Nanobody variants against a bacterial ABM domain-containing protein

The target is an ABM domain-containing protein from bacteria: MITVLASITVKDGSMEEFLRIFKENVSAVLAEEGCIEYYPAIDTRTDLPPQIYQENTVTIIEKWQSLAALKAHLATAHMLAYKEATASMLETLSLKILENA

The starting nanobody, numbered sequentially along its chain, is: QVQLQESGGGLVQPGGSLRLSCAASGFTLSNRMLYWVRQAPEKGLEWVSTIFYDGISIYYKDSVKGRFTVSRDNAKNTLYLQMNSLKPEDAAQYYCAAETTQNHLFILYRGQGTQVTVSS

Predicted complex (target, then binder):
Amino acid sequence: MITVLASITVKDGSMEEFLRIFKENVSAVLAEEGCIEYYPAIDTRTDLPPQIYQENTVTIIEKWQSLAALKAHLATAHMLAYKEATASMLETLSLKILENA
Amino acid sequence: QVQLQESGGGLVQPGGSLRLSCAASGFTLSNRMLYWVRQAPEKGLEWVSTIFYDGISIYYKDSVKGRFTVSRDNAKNTLYLQMNSLKPEDAAQYYCAAETTQNHLFILYRGQGTQVTVSS
Repeated sequence: MITVLASITVKDGSMEEFLRIFKENVSAVLAEEGCIEYYPAIDTRTDLPPQIYQENTVTIIEKWQSLAALKAHLATAHMLAYKEATASMLETLSLKILENA
Repeated sequence: QVQLQESGGGLVQPGGSLRLSCAASGFTLSNRMLYWVRQAPEKGLEWVSTIFYDGISIYYKDSVKGRFTVSRDNAKNTLYLQMNSLKPEDAAQYYCAAETTQNHLFILYRGQGTQVTVSS
């Protein structure tokens, strides 16, 4: 069981188009063997002091049955197409690849 | 300067073979996600294969499995696509692509392509 948190900051003004392209890809990802969860999330404002709030940032919440499934996912045609379509919209990207503690 | 240059395309009969090369300059191909993609006239880019950054995990489009083989020669900094049992539907402009990282962003570099024509 592999959990992935992908933090993607997009250029100012690009959030709507980025999410449109991302969401068009979601059903293909969910149909992949070994995909358990895959969806985008955005920050929501709260009054909780420990919260970090980041503008223009999408957090991708993912779960994969195995590292092999995650690697296969990264190699798919629809992921290459998604990367090409969104590349000009990105400011930063980071990945956390996690397992149950 | 990052550059990819594809070569080895040409005209071949159905059932024939071609070997495409993709030479990289300005960066090394090792430890990178590398791709072969193709584009037929009036169509979008079609993914053909991926070699993962570990150099071991290799993935193919279903229609080319068993006919196409990707390999990498790190000493020559060159990616190869061996294409056997070619079919008319394989005719396309073939491109290699490489991911590199700049400021934690994936940058996808692609060459100019090489033409593969399959006709009797």

All structures and binding outcomes here are computed predictions, not measurements.

The first mutant carries S57Y in CDR2, where the binder's Ser57 only grazes the target's Lys71. With S57Y present, the binder's predicted hold on the target stays about the same. Tyr57 does rest against that lysine, but the added contact apparently earns little, and the starting design remains the running best.

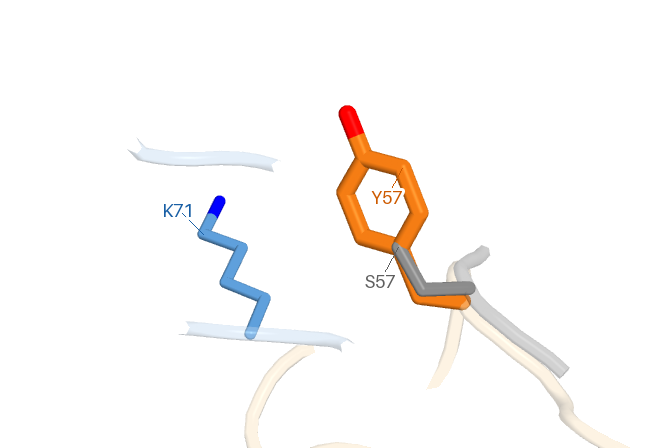
S57Y beside target Lys71, with the old side chain in gray, the new one in orange and the target in blue. In every panel, a dashed line is a polar contact in that particular model; the text goes by what most predictions agree on, which may be fewer bonds.

S57Y/L105I/I107S combines that substitution with two in CDR3, where Leu105 lies against target Glu91 and Ile107 has no lasting contact. The predicted grip of this mutant tightens, and it becomes the running best. Tyr57 and Ile105 only brush target Lys71 and Glu91, respectively, and Ser107 stays clear, but the binder's Phe106 now meets target Leu90. Since S57Y alone changes little, the substitutions flanking Phe106 may help seat its ring, though their effects cannot be separated.

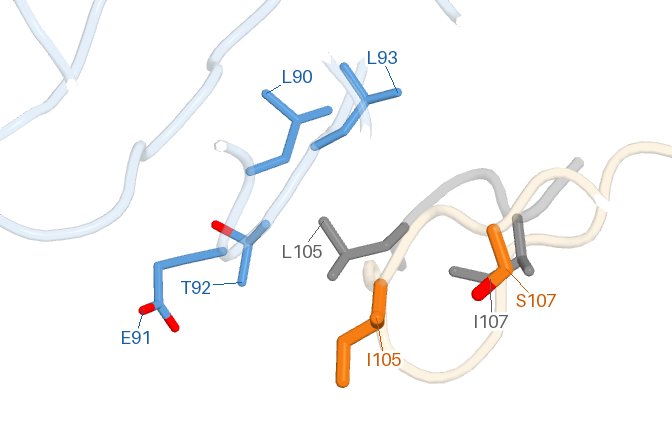
L105I and I107S near target Leu90, Glu91, Thr92 and Leu93.

M33Y/F52Y replaces Met33 in CDR1, which touches target Leu74 and Ala75, and Phe52 in CDR2, which covers target Lys71 and Leu74. The prediction for the pair: a far worse binder. The mutant has no reliable placement on the target and is dropped. Extra bulk or new hydroxyls may suit the nonpolar patch around target Leu74 poorly, but either substitution could be responsible.

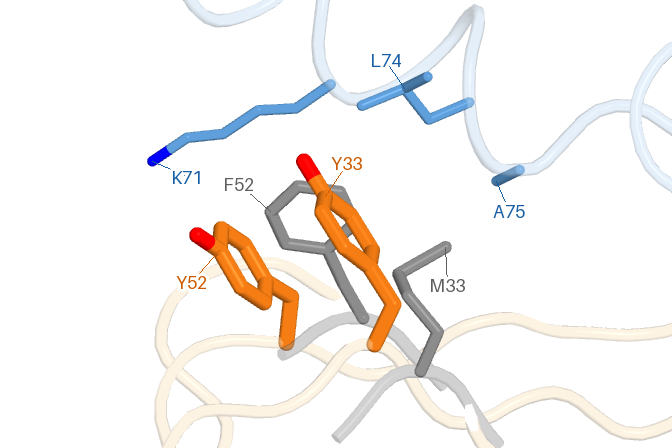
M33Y and F52Y with target Lys71, Leu74 and Ala75.

M33W/Y35I changes the same methionine along with CDR1's Tyr35, which leans on target Leu80 and hydrogen-bonds to target Lys83. In this model, the pair appears to leave the binder far worse at binding the target. No dependable complex emerges, and the running best stands. Tryptophan may crowd the target helix, while isoleucine cannot supply the tyrosine's hydrogen bond.

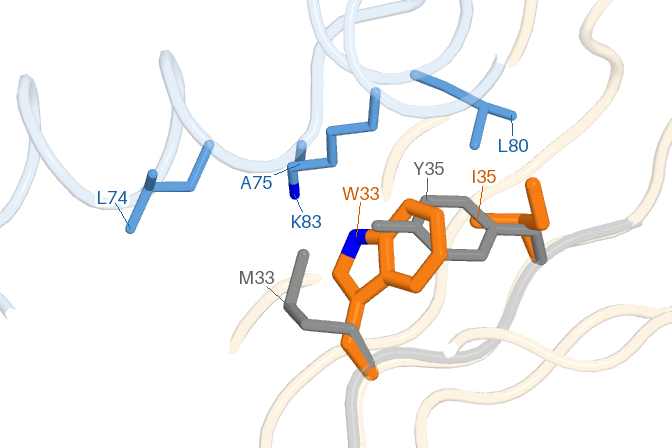
M33W and Y35I, overlaid on the earlier design's pose, with target Leu74, Ala75, Leu80 and Lys83.

R32A/Y57D alters Arg32 in CDR1, which has no persistent target contact, and Tyr57, which skims target Lys71. Provided both substitutions are present, the binder's hold is predicted to tighten greatly, making this the running best. Ala32 also stays off the target, while Asp57 lies against target Lys71 and forms a salt bridge with it. The binder's Tyr59 and Leu108 gain contact with target Lys71 and Lys83, respectively. A less positive binder may suit these lysines, or a small residue at 32 may help CDR1 settle, so the gain cannot simply be assigned to the salt bridge.

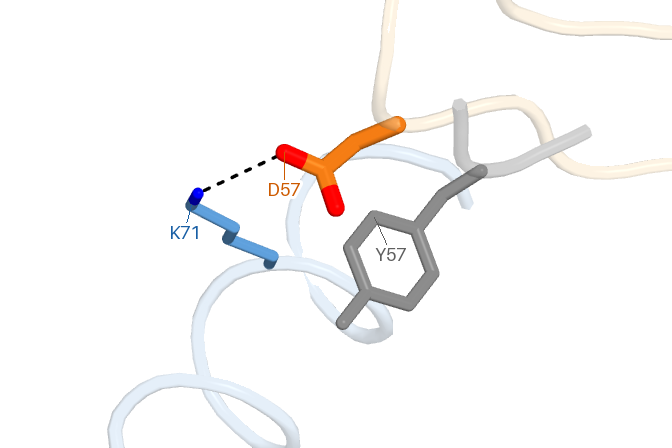
Y57D next to target Lys71.

Y35N/F106N/L108E puts polar side chains at three binder positions. Tyr35 engages target Leu80 and Lys83, Phe106 nests among target Lys83, Ala87, Leu90 and Leu93, and Leu108 lies along target Lys83 and Glu84. The mutant's computed grip loosens sharply, and it is set aside. With no trustworthy bound arrangement to inspect, lost hydrophobic packing is a likely cause that cannot be traced to one position.

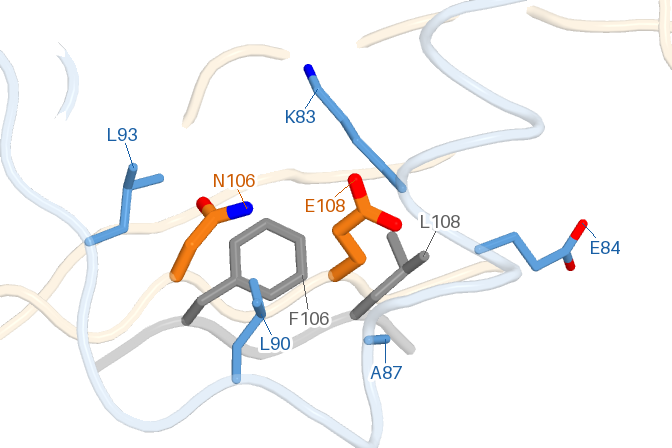
F106N and L108E with target Lys83, Glu84, Ala87, Leu90 and Leu93.

M33L/T50V changes Met33, which sits against target Leu74, and CDR2's Thr50, which touches target Ala75 and hydrogen-bonds to its backbone. The modelled result: a far worse binder, not carried forward. Leu33 leaves target Leu74 and only grazes Lys83, and the binder's Phe106 loses contact with that lysine. Val50 still touches the alanine but has no hydroxyl for the bond. Both substitutions roughly preserve size, which suggests that methionine's flexible reach, threonine's hydroxyl or both matter.

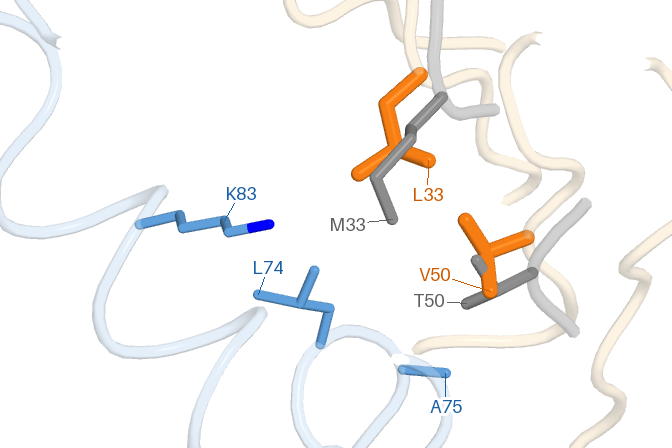
T50V and M33L with target Leu74, Ala75 and Lys83.

T50S removes only a methyl group from the threonine that bonds to target Ala75. In this model, it appears to leave the binder about as good at binding as before, so the running best keeps Thr50. Ser50 retains the contact and the backbone hydrogen bond. The binder's Met33 gains contact with target Ala75, while its Asp57 and Tyr59 stop packing against target Lys71. The methyl seems dispensable when the hydroxyl remains.

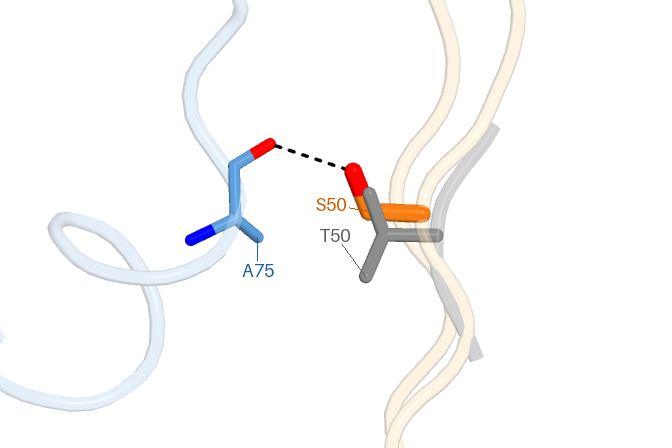
T50S beside target Ala75.

E99D/I105D falls in CDR3, where Glu99 both lies against target Lys83 and forms a salt bridge with it, and Ile105 brushes target Glu91. With these substitutions present, the binder's hold is expected to loosen, and neither is kept. Asp99 preserves the salt bridge without the packing, and Asp105 makes no stable contact. The binder's His104 loses its backbone hydrogen bond to target Leu93 and its contact with Ser94, while binder Phe106 trades target Lys83 for Glu91 and Thr92. A shorter reach at 99, or a negative charge near target Glu91, may shift the loop along the target strand.

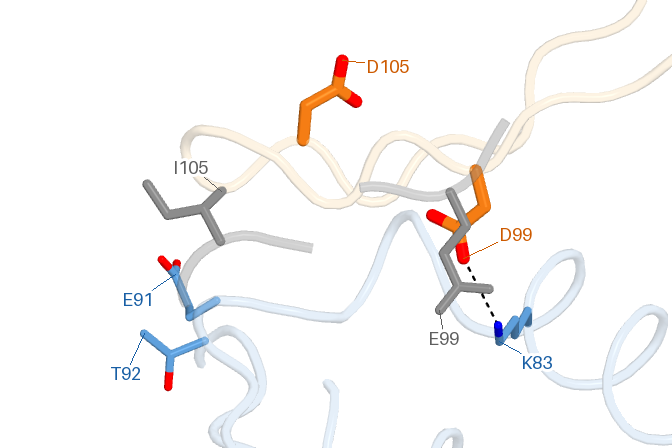
E99D and I105D with target Lys83, Glu91 and Thr92.

Y35F takes the hydroxyl off Tyr35, which bonds to target Lys83 while its ring rests on target Leu80. The predicted grip of the Y35F mutant loosens, so tyrosine stays. Phe35 keeps the leucine contact but loses the bond, and the binder's Phe106 also parts from the lysine. A new contact between binder Trp47 and target Leu80, and a backbone bond between Phe106 and target Glu91, do not make up the difference. The hydroxyl probably helps hold the lysine where CDR3 can pack around it.

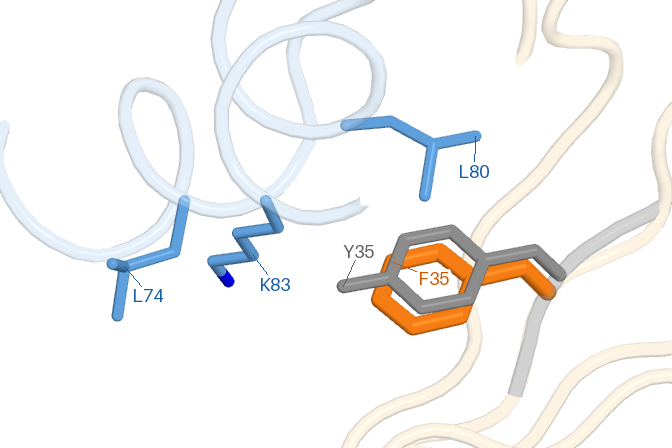
Y35F with target Leu74, Leu80 and Lys83.

T50L/H104V changes two binder residues that bond to the target's main chain. Thr50 reaches target Ala75, while His104 pairs backbone to backbone with target Leu93 and touches Ser94. The computed verdict: a far worse binder, with no credible bound position, and the running best is unchanged. Leucine lacks the hydroxyl and adds bulk at 50. Valine could in principle keep a backbone bond at 104, so its share of the loss is uncertain.

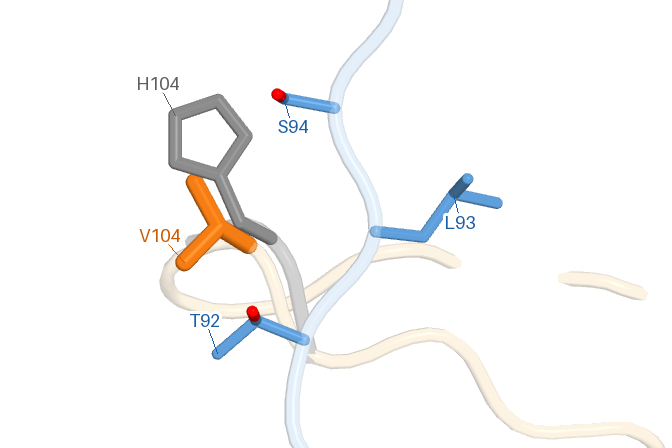
H104V alongside target Thr92, Leu93 and Ser94.

Y35N/F106L removes two rings, that of Tyr35 by target Leu80 and Lys83, and that of Phe106 among target Lys83, Ala87, Leu90 and Leu93. In this model, the pair appears to leave the binder worse at binding, and it is not retained. Asn35 scarcely reaches target Leu80, and Leu106 keeps only target Leu90. The smaller side chains probably underfill the spaces the rings occupy.

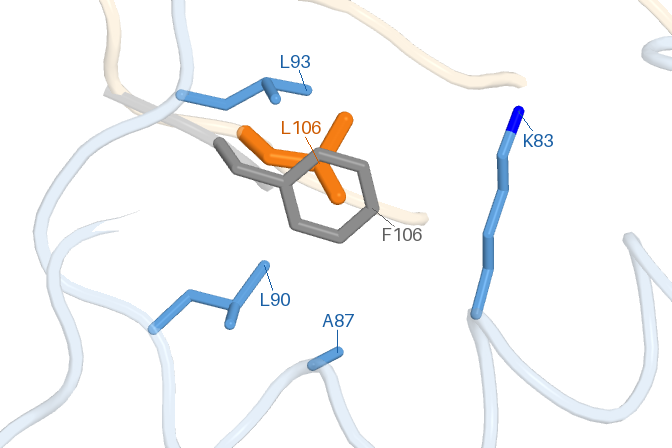
F106L with target Lys83, Ala87, Leu90 and Leu93.

F52W enlarges the CDR2 ring that covers target Lys71 and Leu74. Provided F52W is present, the binder's predicted hold tightens, and this mutant becomes the running best. Trp52 has the same partners, while the binder's Tyr59 gives up its contact with the lysine. The broader ring may cover the leucine and the lysine's hydrocarbon stem more fully.

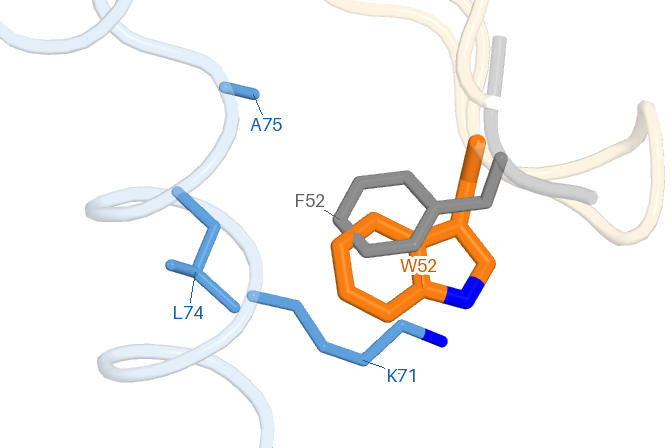
F52W with target Lys71, Leu74 and Ala75.

Y35S/W52F/Y59N shrinks three binder aromatics: Tyr35 at target Leu80 and Lys83, Trp52 at target Lys71 and Leu74, and CDR2's Tyr59 at target Ala72 and Ala75. The mutant's modelled grip loosens greatly, and it is discarded. Ser35 falls out of contact, Phe52 keeps the same partners, and Asn59 retains only target Ala75. The binder's Thr50 loses its hydrogen bond, while framework Val37 and Trp47 meet target Leu80 and Ala75, respectively. This suggests that the interface shifts when so much aromatic surface is removed.

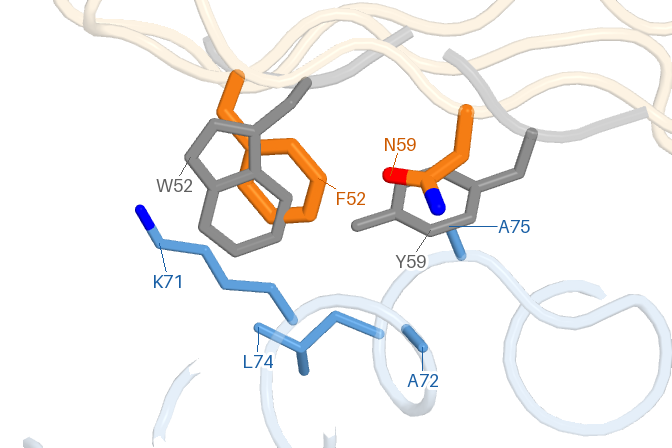
W52F and Y59N with target Lys71, Ala72, Leu74 and Ala75.

A32Q lengthens a CDR1 side chain that has no regular contact with the target. The prediction for A32Q: a worse binder, so Ala32 stays. Gln32 makes no lasting contact either, and the contacts do not explain the result. An indirect effect on the loop carrying the binder's Met33 and Tyr35 is possible.

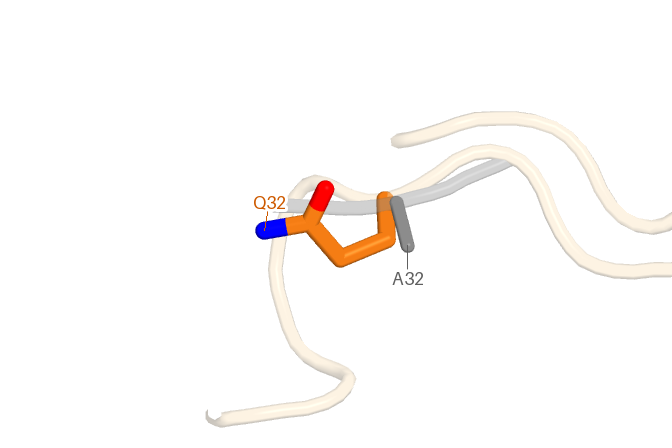
A32Q, with no target residue near enough to be drawn.

D57S replaces the binder aspartate that forms a salt bridge with target Lys71. In this model, it appears to leave the binder essentially no better or worse at binding, and the running best keeps Asp57. Ser57 hydrogen-bonds to the lysine, and the binder's nearby Asp54 takes over the salt bridge. That exchange may explain why a charge at 57 is optional.

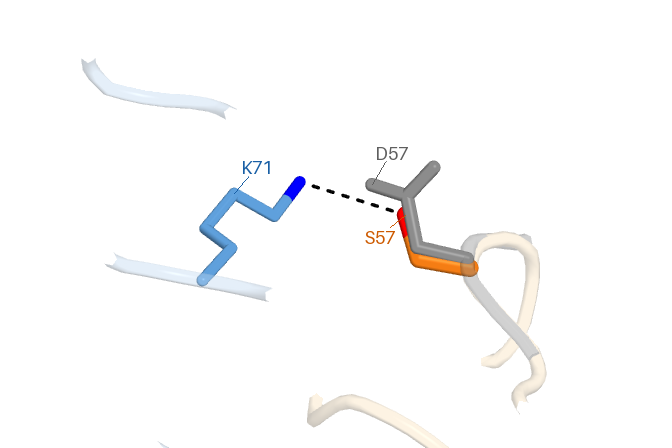
D57S beside target Lys71.

D57S/F106Y repeats that substitution and adds a hydroxyl to Phe106, which sits among target Lys83, Ala87, Leu90 and Leu93. With both present, the binder's hold is predicted to loosen sharply, and the running best stands. Ser57 again bonds to target Lys71. Tyr106 loses target Lys83, keeps the other partners and gains a backbone bond to target Glu91. The binder's Trp47, Tyr59 and Thr101 pick up target Ala75, Lys71 and Leu93, respectively, but its Thr50 loses the hydrogen bond and its Leu108 leaves target Leu80. Since D57S alone is about neutral, F106Y is the likely cause, perhaps because a hydroxyl fits this largely nonpolar site poorly and displaces the binder.

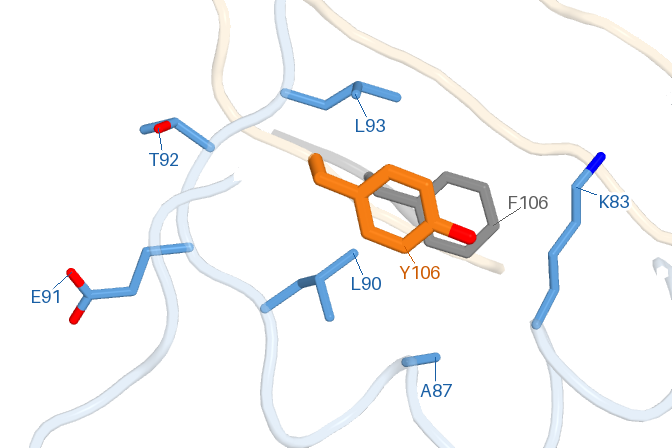
F106Y with target Lys83, Ala87, Leu90, Glu91, Thr92 and Leu93.

The best design overall carries R32A/F52W/S57D/L105I/I107S relative to the start. It has a confidently modelled interface and is predicted to bind far better than the starting nanobody.

Its sequence is: QVQLQESGGGLVQPGGSLRLSCAASGFTLSNAMLYWVRQAPEKGLEWVSTIWYDGIDIYYKDSVKGRFTVSRDNAKNTLYLQMNSLKPEDAAQYYCAAETTQNHIFSLYRGQGTQVTVSS

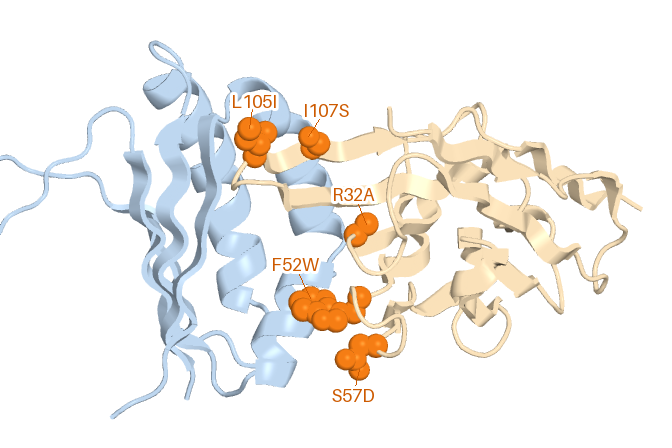
The whole final complex, with the target in pale blue, the binder in pale orange and the side chains that differ from the start as orange spheres.

The predictions favor a binder that covers the target's helical face with nonpolar side chains and a few well-placed polar groups. Around target Lys71 to Ala77, the preferred design uses Met33, Trp47, Tyr59 and a large aromatic at 52, where tryptophan outperforms phenylalanine. Binder position 50 does best with threonine or serine, whose hydroxyl reaches the backbone of target Ala75. Target Lys83 is held by the binder's Tyr35 hydroxyl, Glu99 carboxylate and Leu108, with Tyr35 and Leu108 also covering target Leu80. In CDR3, Phe106 fills the site by target Ala87, Leu90 and Leu93, while the backbone of His104 pairs with the target strand.

Alanine is favored over glutamine at binder position 32 despite making no contact, and position 57 accepts aspartate or serine. The clearest things to avoid in these models are removing the hydroxyl at 35 and adding one at 106. Replacing Met33, putting an aliphatic residue at 50, shrinking the ring at 35 or 106, and placing aspartates at 99 and 105 are also disfavored, though that evidence comes only from mutants with several substitutions.